# Reshaping a nanobody against a mycobacterial methyltransferase

The target is an S-adenosyl-L-methionine-dependent methyltransferase from Mycobacteriaceae.

Target sequence: MLASHGAQPRALRREIAVDLRDDWPQALRDSGFDAAAPSAWIAEGLLIYLPATAQERLFTGIDALAGRRSHVAVEDGAPMGPDEYAAKVEEERAAIAEGAEEHPFFQLVYNERCAPAAEWFGERGWTAVATLLNDYLEAVGRPVPGPESEAGPMFARNTLVSAARV

Starting nanobody (VHH), numbered sequentially along the chain: EVQLQASGGGLVQPGGSLRLSCAASGIDFFFYLVSWYRQAPGKQREVVATILGEDNTYYQDSVEGRFTISRDMAKNTVYLQMNSLKPEDTAVYFCNAYDPLNPSLNYWGQGTQVTVSS

Modelled complex:
């Protein structure tokens, strides 16, 4: 879910059930989002669940709604190489066929990106910086997903993109 | 606190249909792999169908074409429509929500019995 709160103290939380393929910027405005105020946007662990076209619409909507002094944080990363991805899918299919309680993760995520997020926002007037997510998590004392997680190989490539609109 | 509440099981004749529901509180299903598993007596629990995000789906070969997994984002609920039921589909069905980025976030609902019997 997109977080639509600005830099204000959290006095009100609103949850908006919306399909990101729909006009979600309008749904936010209808729910009281104030595009004239500075806002902060967080998209954590989201892009692998969206096809590239929906990723582009997400970025475009944020760009359209975020005024001056707004901030975006996006968890991003390069797609896995095609051969490596195909191997992961096949390993997963074989494990499931053998009756393991394997979750069909690789078969269901999107191994694609519309653009590197730092580039996308940087080309549109944002000051964007990409930091390896594992380096950031270690620096702030947060747990780093291990290689044992099903998403670990994809997560190791992830960056945190921080962007500010001047 | 995370709770998954599964319902909709029952007794049905071969060829019949049932619809299972799994409603969640404490998590947003959109960010989880949400699956239906089943376990027949004496067998390992096996994945039947999984949905990710809005409508990206996986089906076990034996149920593809007969079962449909779907979701209602507003109700934070996942459904399993089971058509053309066979005696082989008899099992306890469980819903599961799993975060592949944090494997300790792996939640199971209570089972609901599906019995297909002539």
């Amino acid at each position: 879910m997109l977080a639509s709160h600005g830099a204000q103290p959290r006095a009100l939380r609103r949850e908006i059930a919306v399909d990101l393929r729909d006009d979600w910027p309008q749904a936010l405005r209808d729910s009281g989002f104030d595009a004239a105020a500075p806002s902060a946007w967080i998209a954590e662990g989201l892009l692998i669940y969206l096809p590239a076209t929906a990723q582009e619409r997400l970025f475009t909507g944020i760009d359209a709604l975020a005024g001056r002094r707004s901030h975006v944080a996006v968890e991003d990363g390069a797609p896995m190489g095609p051969d490596e991805y195909a191997a992961k899918v096949e390993e997963e299919r074989a494990a499931i066929a053998e009756g393991a309680e394997e979750h069909p993760f690789f078969q269901l995520v999107y191994n694609e990106r519309c653009a590197p997020a730092a580039e996308w926002f940087g080309e549109r007037g944002w000051t964007a910086v990409a930091t390896l997510l594992n380096d950031y998590l270690e620096a702030v004392g947060r747990p780093v997903p291990g290689p044992e997680s099903e998403a670990g190989p994809m997560f190791a490539r992830n960056t945190l993109v921080s962007a500010a609109r001047v | 606190e995370v709770q998954l509440q599964a319902s909709g099981g029952g007794l049905v004749q071969p060829g019949g249909s049932l619809r299972l529901s799994c409603a969640a509180s404490g998590i947003d299903f959109f960010f989880y792999l949400v699956s239906w598993y089943r376990q027949a007596p004496g067998k390992q629990r096996e994945v039947v169908a999984t949905i990710l995000g809005e409508d990206n789906t996986y089906y076990q070969d034996s149920v593809e074409g007969r079962f449909t997994i779907s979701r209602d984002m507003a109700k934070n609920t996942v459904y399993l429509q089971m058509n053309s039921l066979k005696p082989e589909d008899t099992a306890v069905y469980f819903c599961n929500a799993y975060d592949p980025l944090n494997p300790s976030l792996n939640y199971w609902g209570q089972g609901t019995q599906v019995t297909v019997s002539s």

All structures here are models, and the effects on binding are computed estimates that no experiment has tested.

## Polar contacts at the target's His103 and Arg21

The first trial, N96H in CDR3, is predicted to impair binding. The binder's Asn96 hydrogen-bonds to the target's His103, whereas histidine only grazes it, perhaps because the ring cannot reproduce the amide's geometry. A salt bridge from framework Arg45 to the target's Glu101 also disappears. The starting design remains the reference, the best design so far, on which each trial builds.

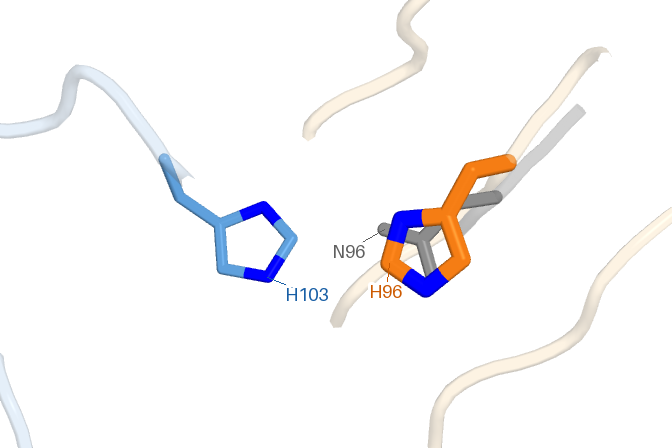
N96H beside the target's His103, with the old side chain gray, the new one orange and target residues blue. Dashes in these pictures mark polar contacts in a single prediction; the text goes by what most predictions agree on, which may be fewer bonds.

Pairing D55Y in CDR2 with Y98A in CDR3 comes out behind in the prediction, and neither swap is kept. Tyr55 touches and hydrogen-bonds to the target's Arg21 but cannot form the salt bridge that Asp55 makes. Ala98 still meets the target's His103, yet loses the tyrosine's contact with Glu150. Either loss could be responsible.

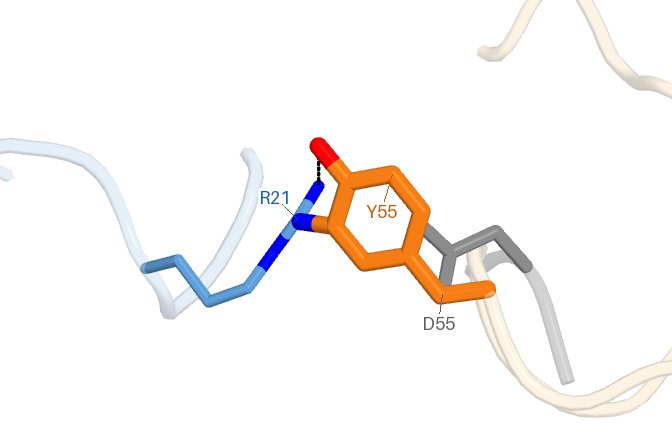
D55Y next to the target's Arg21.

The CDR2 swap E54D is predicted to be tolerated, without gain, so Glu54 stays. Both acids form a salt bridge with the target's Arg21 while lying near its like-charged Asp19. Shortening the side chain seems to preserve this balance of attraction and repulsion.

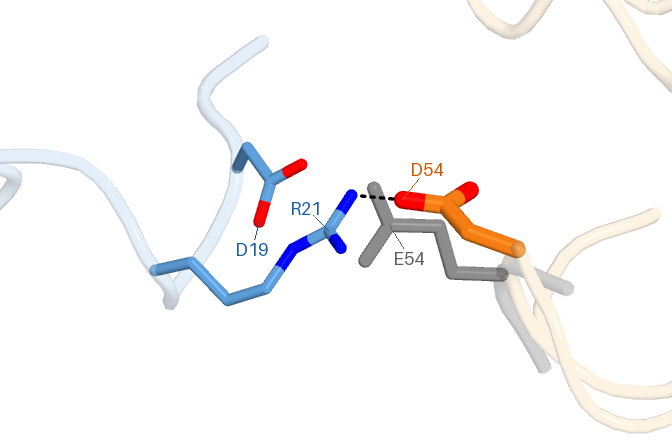
E54D with the target's Asp19 and Arg21.

## The surface around the target's Phe105 and Leu108

With L33R in CDR1, the nanobody is far less likely to bind, by the model, and the swap is dropped. Leu33 rests against the target's Phe105, a natural partner for a nonpolar side chain. The variant has no reliable bound arrangement, so its contacts are unknown, but a long, charged residue plausibly fits poorly there.

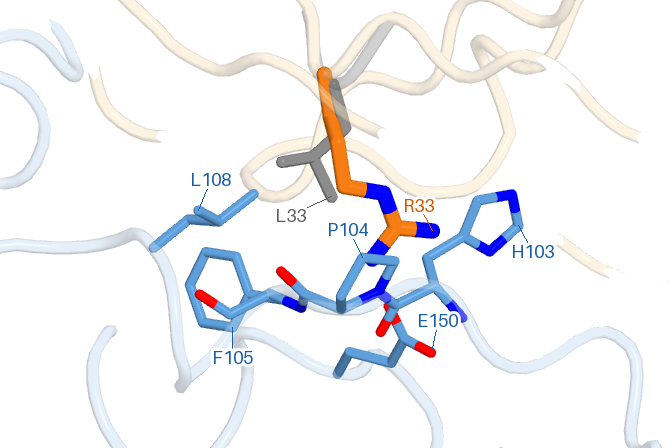
L33R laid onto the reference's pose, near the target's His103, Phe105 and Leu108.

Changing two CDR1 neighbors, F30L and F31Y, leaves predicted binding about the same, and the reference stands. Phe30 leans on the target's Leu46, while Phe31 only brushes its Met1, Leu46 and Tyr49. Neither replacement holds a consistent contact, which suggests that these rings contribute little.

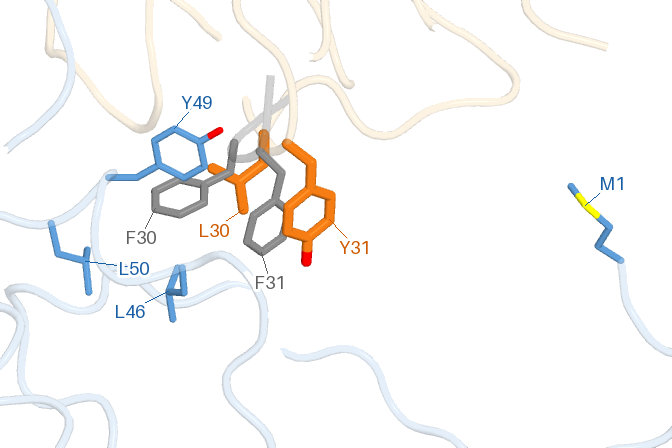
F30L and F31Y with the target's Met1, Leu46, Tyr49 and Leu50.

The next trial, L33D, is predicted to be severely damaging. Again the model cannot place the nanobody with confidence. Since a short acid and a long base both fare badly, the likely problem is trading nonpolar contact with the target's Phe105 for a charge of either sign. Leu33 is retained.

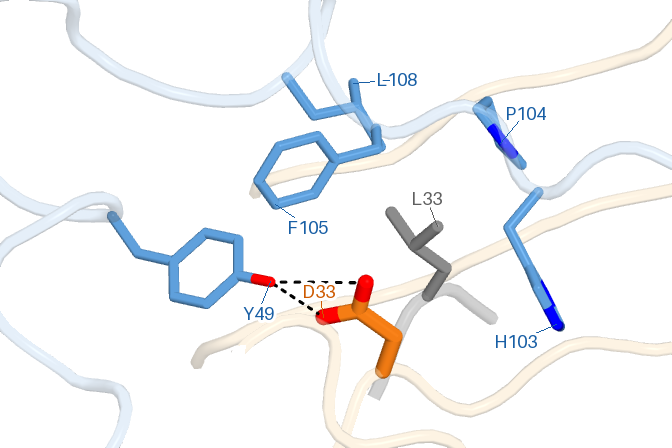
L33D with the target's Tyr49, His103, Pro104, Phe105 and Leu108.

In CDR2, L52E comes out far behind in the prediction and is discarded. Leu52 nestles among the target's Tyr49, Leu108 and Val109. No dependable complex emerges for the glutamate, probably because stripping water from a carboxylate is costly on such a hydrophobic patch.

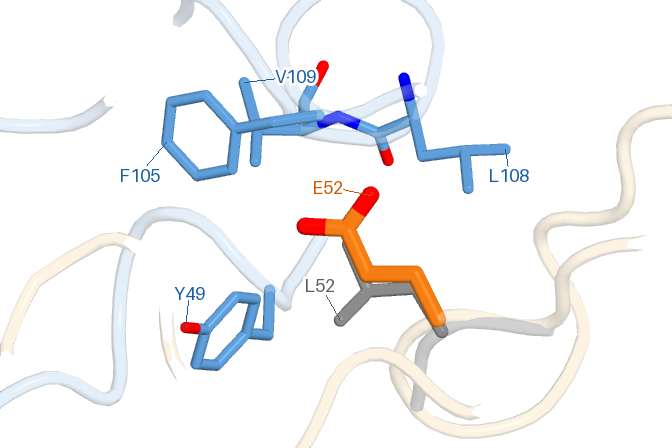
L52E laid onto the reference's pose, among the target's Tyr49, Phe105, Leu108 and Val109.

Y58W, also in CDR2, is predicted to improve binding. Tryptophan keeps the tyrosine's contacts with the target's Ile96, Pro104, Gln107 and Leu108, and adds a hydrogen bond to Gln107. Nearby, the binder's Asn56 gains contact with the target's Tyr110. The indole may suit this site by combining a broad nonpolar face with a hydrogen-bond donor. Trp58 enters the reference.

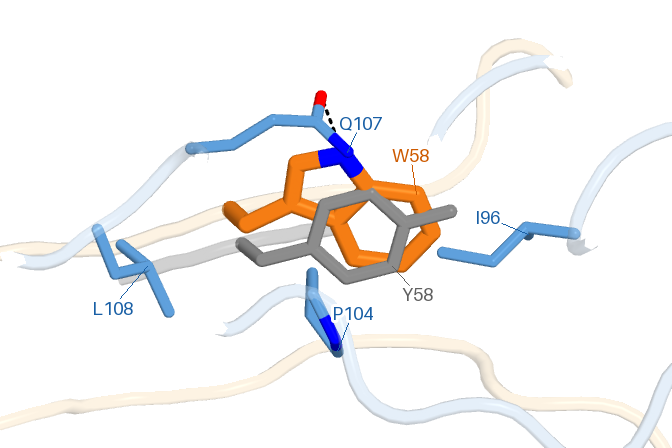
Y58W against the target's Ile96, Pro104, Gln107 and Leu108.

## Around the target's Arg21, Leu46 and Tyr49

E54D returns alongside the CDR3 swap D99S, and the pair comes out level in the prediction. Asp54 preserves the salt bridge to the target's Arg21. Asp99 only skims the target's Tyr49, so little is lost when serine finds no lasting partner. The backbone of the binder's Phe31 gains a hydrogen bond to that tyrosine, with no evident net benefit. Neither swap is adopted.

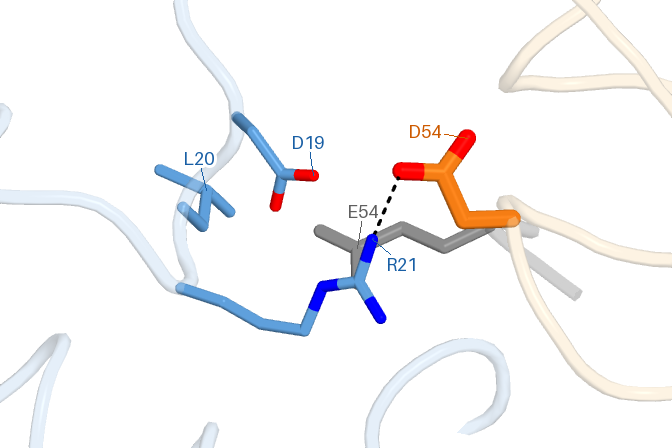
E54D beside the target's Asp19, Leu20 and Arg21.

F30Y is predicted to be neutral, leaving the reference unchanged. Tyr30 gives up the contact with the target's Leu46, and the binder's Glu54 loses its salt bridge to the target's Arg21. Both interactions appear dispensable in this setting.

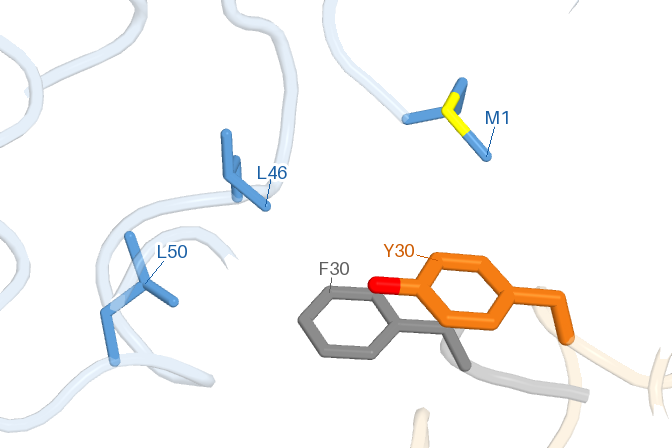
F30Y with the target's Met1, Leu46 and Leu50.

A nanobody carrying both L52V and D55E is predicted to bind better. Val52 stays against the target's Tyr49 and Leu108, though it no longer reaches Val109. Asp55 scarcely meets the target's Arg21 in the current reference, while the longer Glu55 lies against it and forms a salt bridge.

The surrounding CDR2 contacts shift too. The binder's Glu54 and Asn56 gain hydrogen bonds to the target's backbone at Leu20 and Tyr49, respectively, while shedding some packing. Extra reach at position 55 and a smaller hydrophobic residue at 52 could each help, and this trial cannot separate them. Both are carried forward.

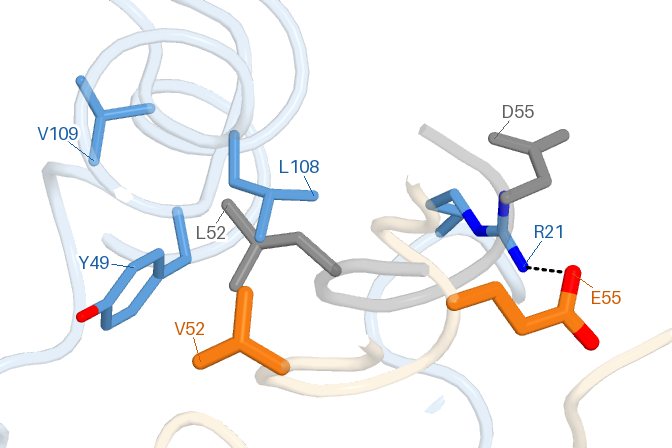
L52V and D55E with the target's Arg21, Tyr49, Leu108 and Val109.

Combining F31P with the reversal V52L is predicted to impair binding, so Phe31 and Val52 remain. Leu52 touches the same target residues as valine, Tyr49 and Leu108, and the backbone of Pro31 hydrogen-bonds to that tyrosine. However, the binder's Phe30 loses the target's Leu46, and its Glu54 loses the target's Leu20. Proline may constrain CDR1, or leucine may shift CDR2; the cost cannot be assigned to either alone.

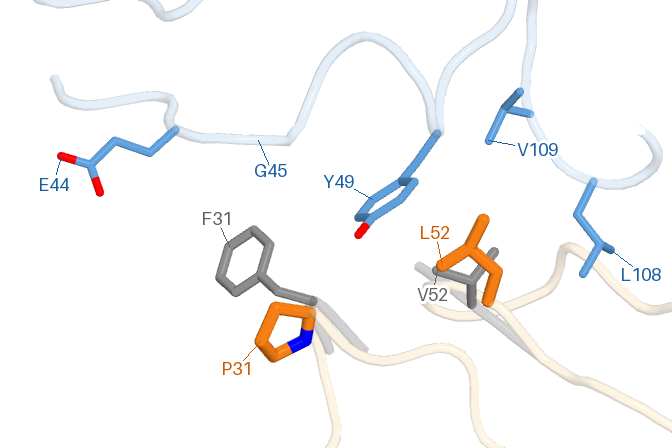
F31P and V52L near the target's Glu44, Gly45, Tyr49, Leu108 and Val109.

## CDR3 and the target's His103 and Glu150

Together, G53L in CDR2 and Y98R in CDR3 are predicted to be advantageous. Leu53 reaches the target's Tyr49, where glycine has no stable contact. Arg98 keeps the tyrosine's contact with the target's His103, adds a hydrogen bond to it and forms a salt bridge with Glu150. A positive side chain plausibly suits these acidic target loops.

Elsewhere, the binder's Tyr37, Val47 and Leu101 gain interactions with the target's Glu101, Pro104 and Ala151, respectively, while some others lapse, including Tyr37's hydrogen bond to the target's His103. Both swaps join the reference, with their separate contributions unresolved.

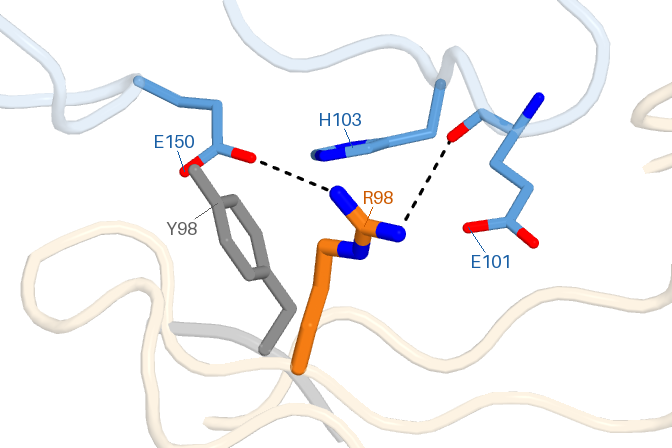
Y98R among the target's Glu101, His103 and Glu150.

E54K with R98N makes the nanobody less likely to bind, by the model, and is set aside. Glu54 has no persistent partner in this reference, and lysine only grazes the target's Asp19. Asn98 still touches the target's His103 but loses both the hydrogen bond to it and the salt bridge to Glu150. Framework contacts from Tyr37 and Val47 also fall away. The contacts point toward position 98, although the charge reversal at 54 may contribute.

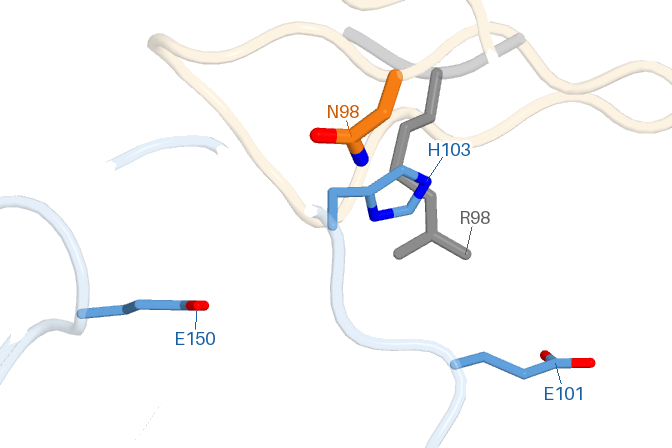
R98N with the target's Glu101, His103 and Glu150.

When R98N is paired with P100S, the variant is predicted to bind worse, and the reference holds. This time Asn98 hydrogen-bonds to the target's His103, but the salt bridge is again missing. Pro100 sits against the target's Phe105 and makes backbone hydrogen bonds with its Glu150 and Ala151, whereas serine merely brushes the target's Tyr49. The binder's Leu33 also loses its contact with that phenylalanine. Proline's rigidity may help position CDR3, though neither swap is tested alone.

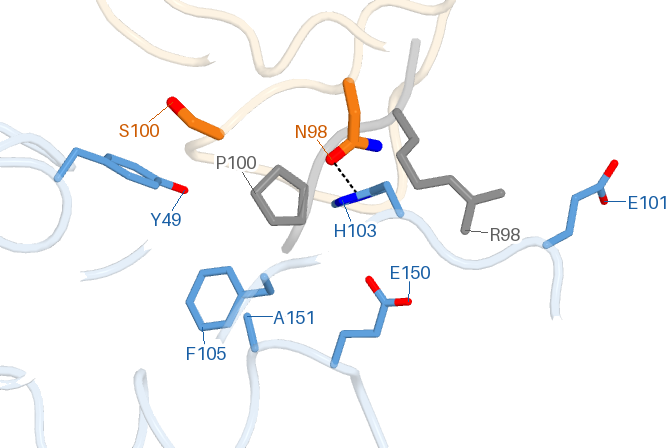
R98N and P100S with the target's Tyr49, His103, Phe105, Glu150 and Ala151.

## The interface as a whole

The best design overall carries L52V, G53L, D55E, Y58W and Y98R. It is predicted to bind far better than the starting nanobody, with a confidently modeled interface.

Final sequence: EVQLQASGGGLVQPGGSLRLSCAASGIDFFFYLVSWYRQAPGKQREVVATIVLEENTWYQDSVEGRFTISRDMAKNTVYLQMNSLKPEDTAVYFCNARDPLNPSLNYWGQGTQVTVSS

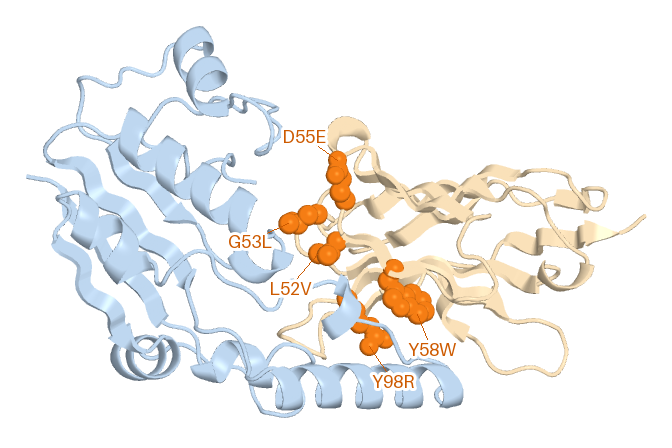
The final complex, with the target pale blue, the binder pale orange and side chains that differ from the start as orange spheres.

The predictions favor a binder that covers the target's Tyr49, Pro104, Phe105 and Leu108 with nonpolar side chains: leucine at 33, valine and leucine at 52 and 53, proline at 100 and tryptophan at 58. Of the adopted swaps, only Y58W shows its predicted benefit in isolation. Around this patch, the favored designs carry long, complementary charges, with Glu55 facing the target's Arg21 and Arg98 engaging its His103 and Glu150.

Conservative swaps at binder positions 30, 31 and 54 appear tolerated but bring no gain. The predictions disfavor histidine at 96 and the tested combinations that remove the charge at 55 or 98 or put proline at 31. Above all, they argue against either charge at position 33 and an acid at 52.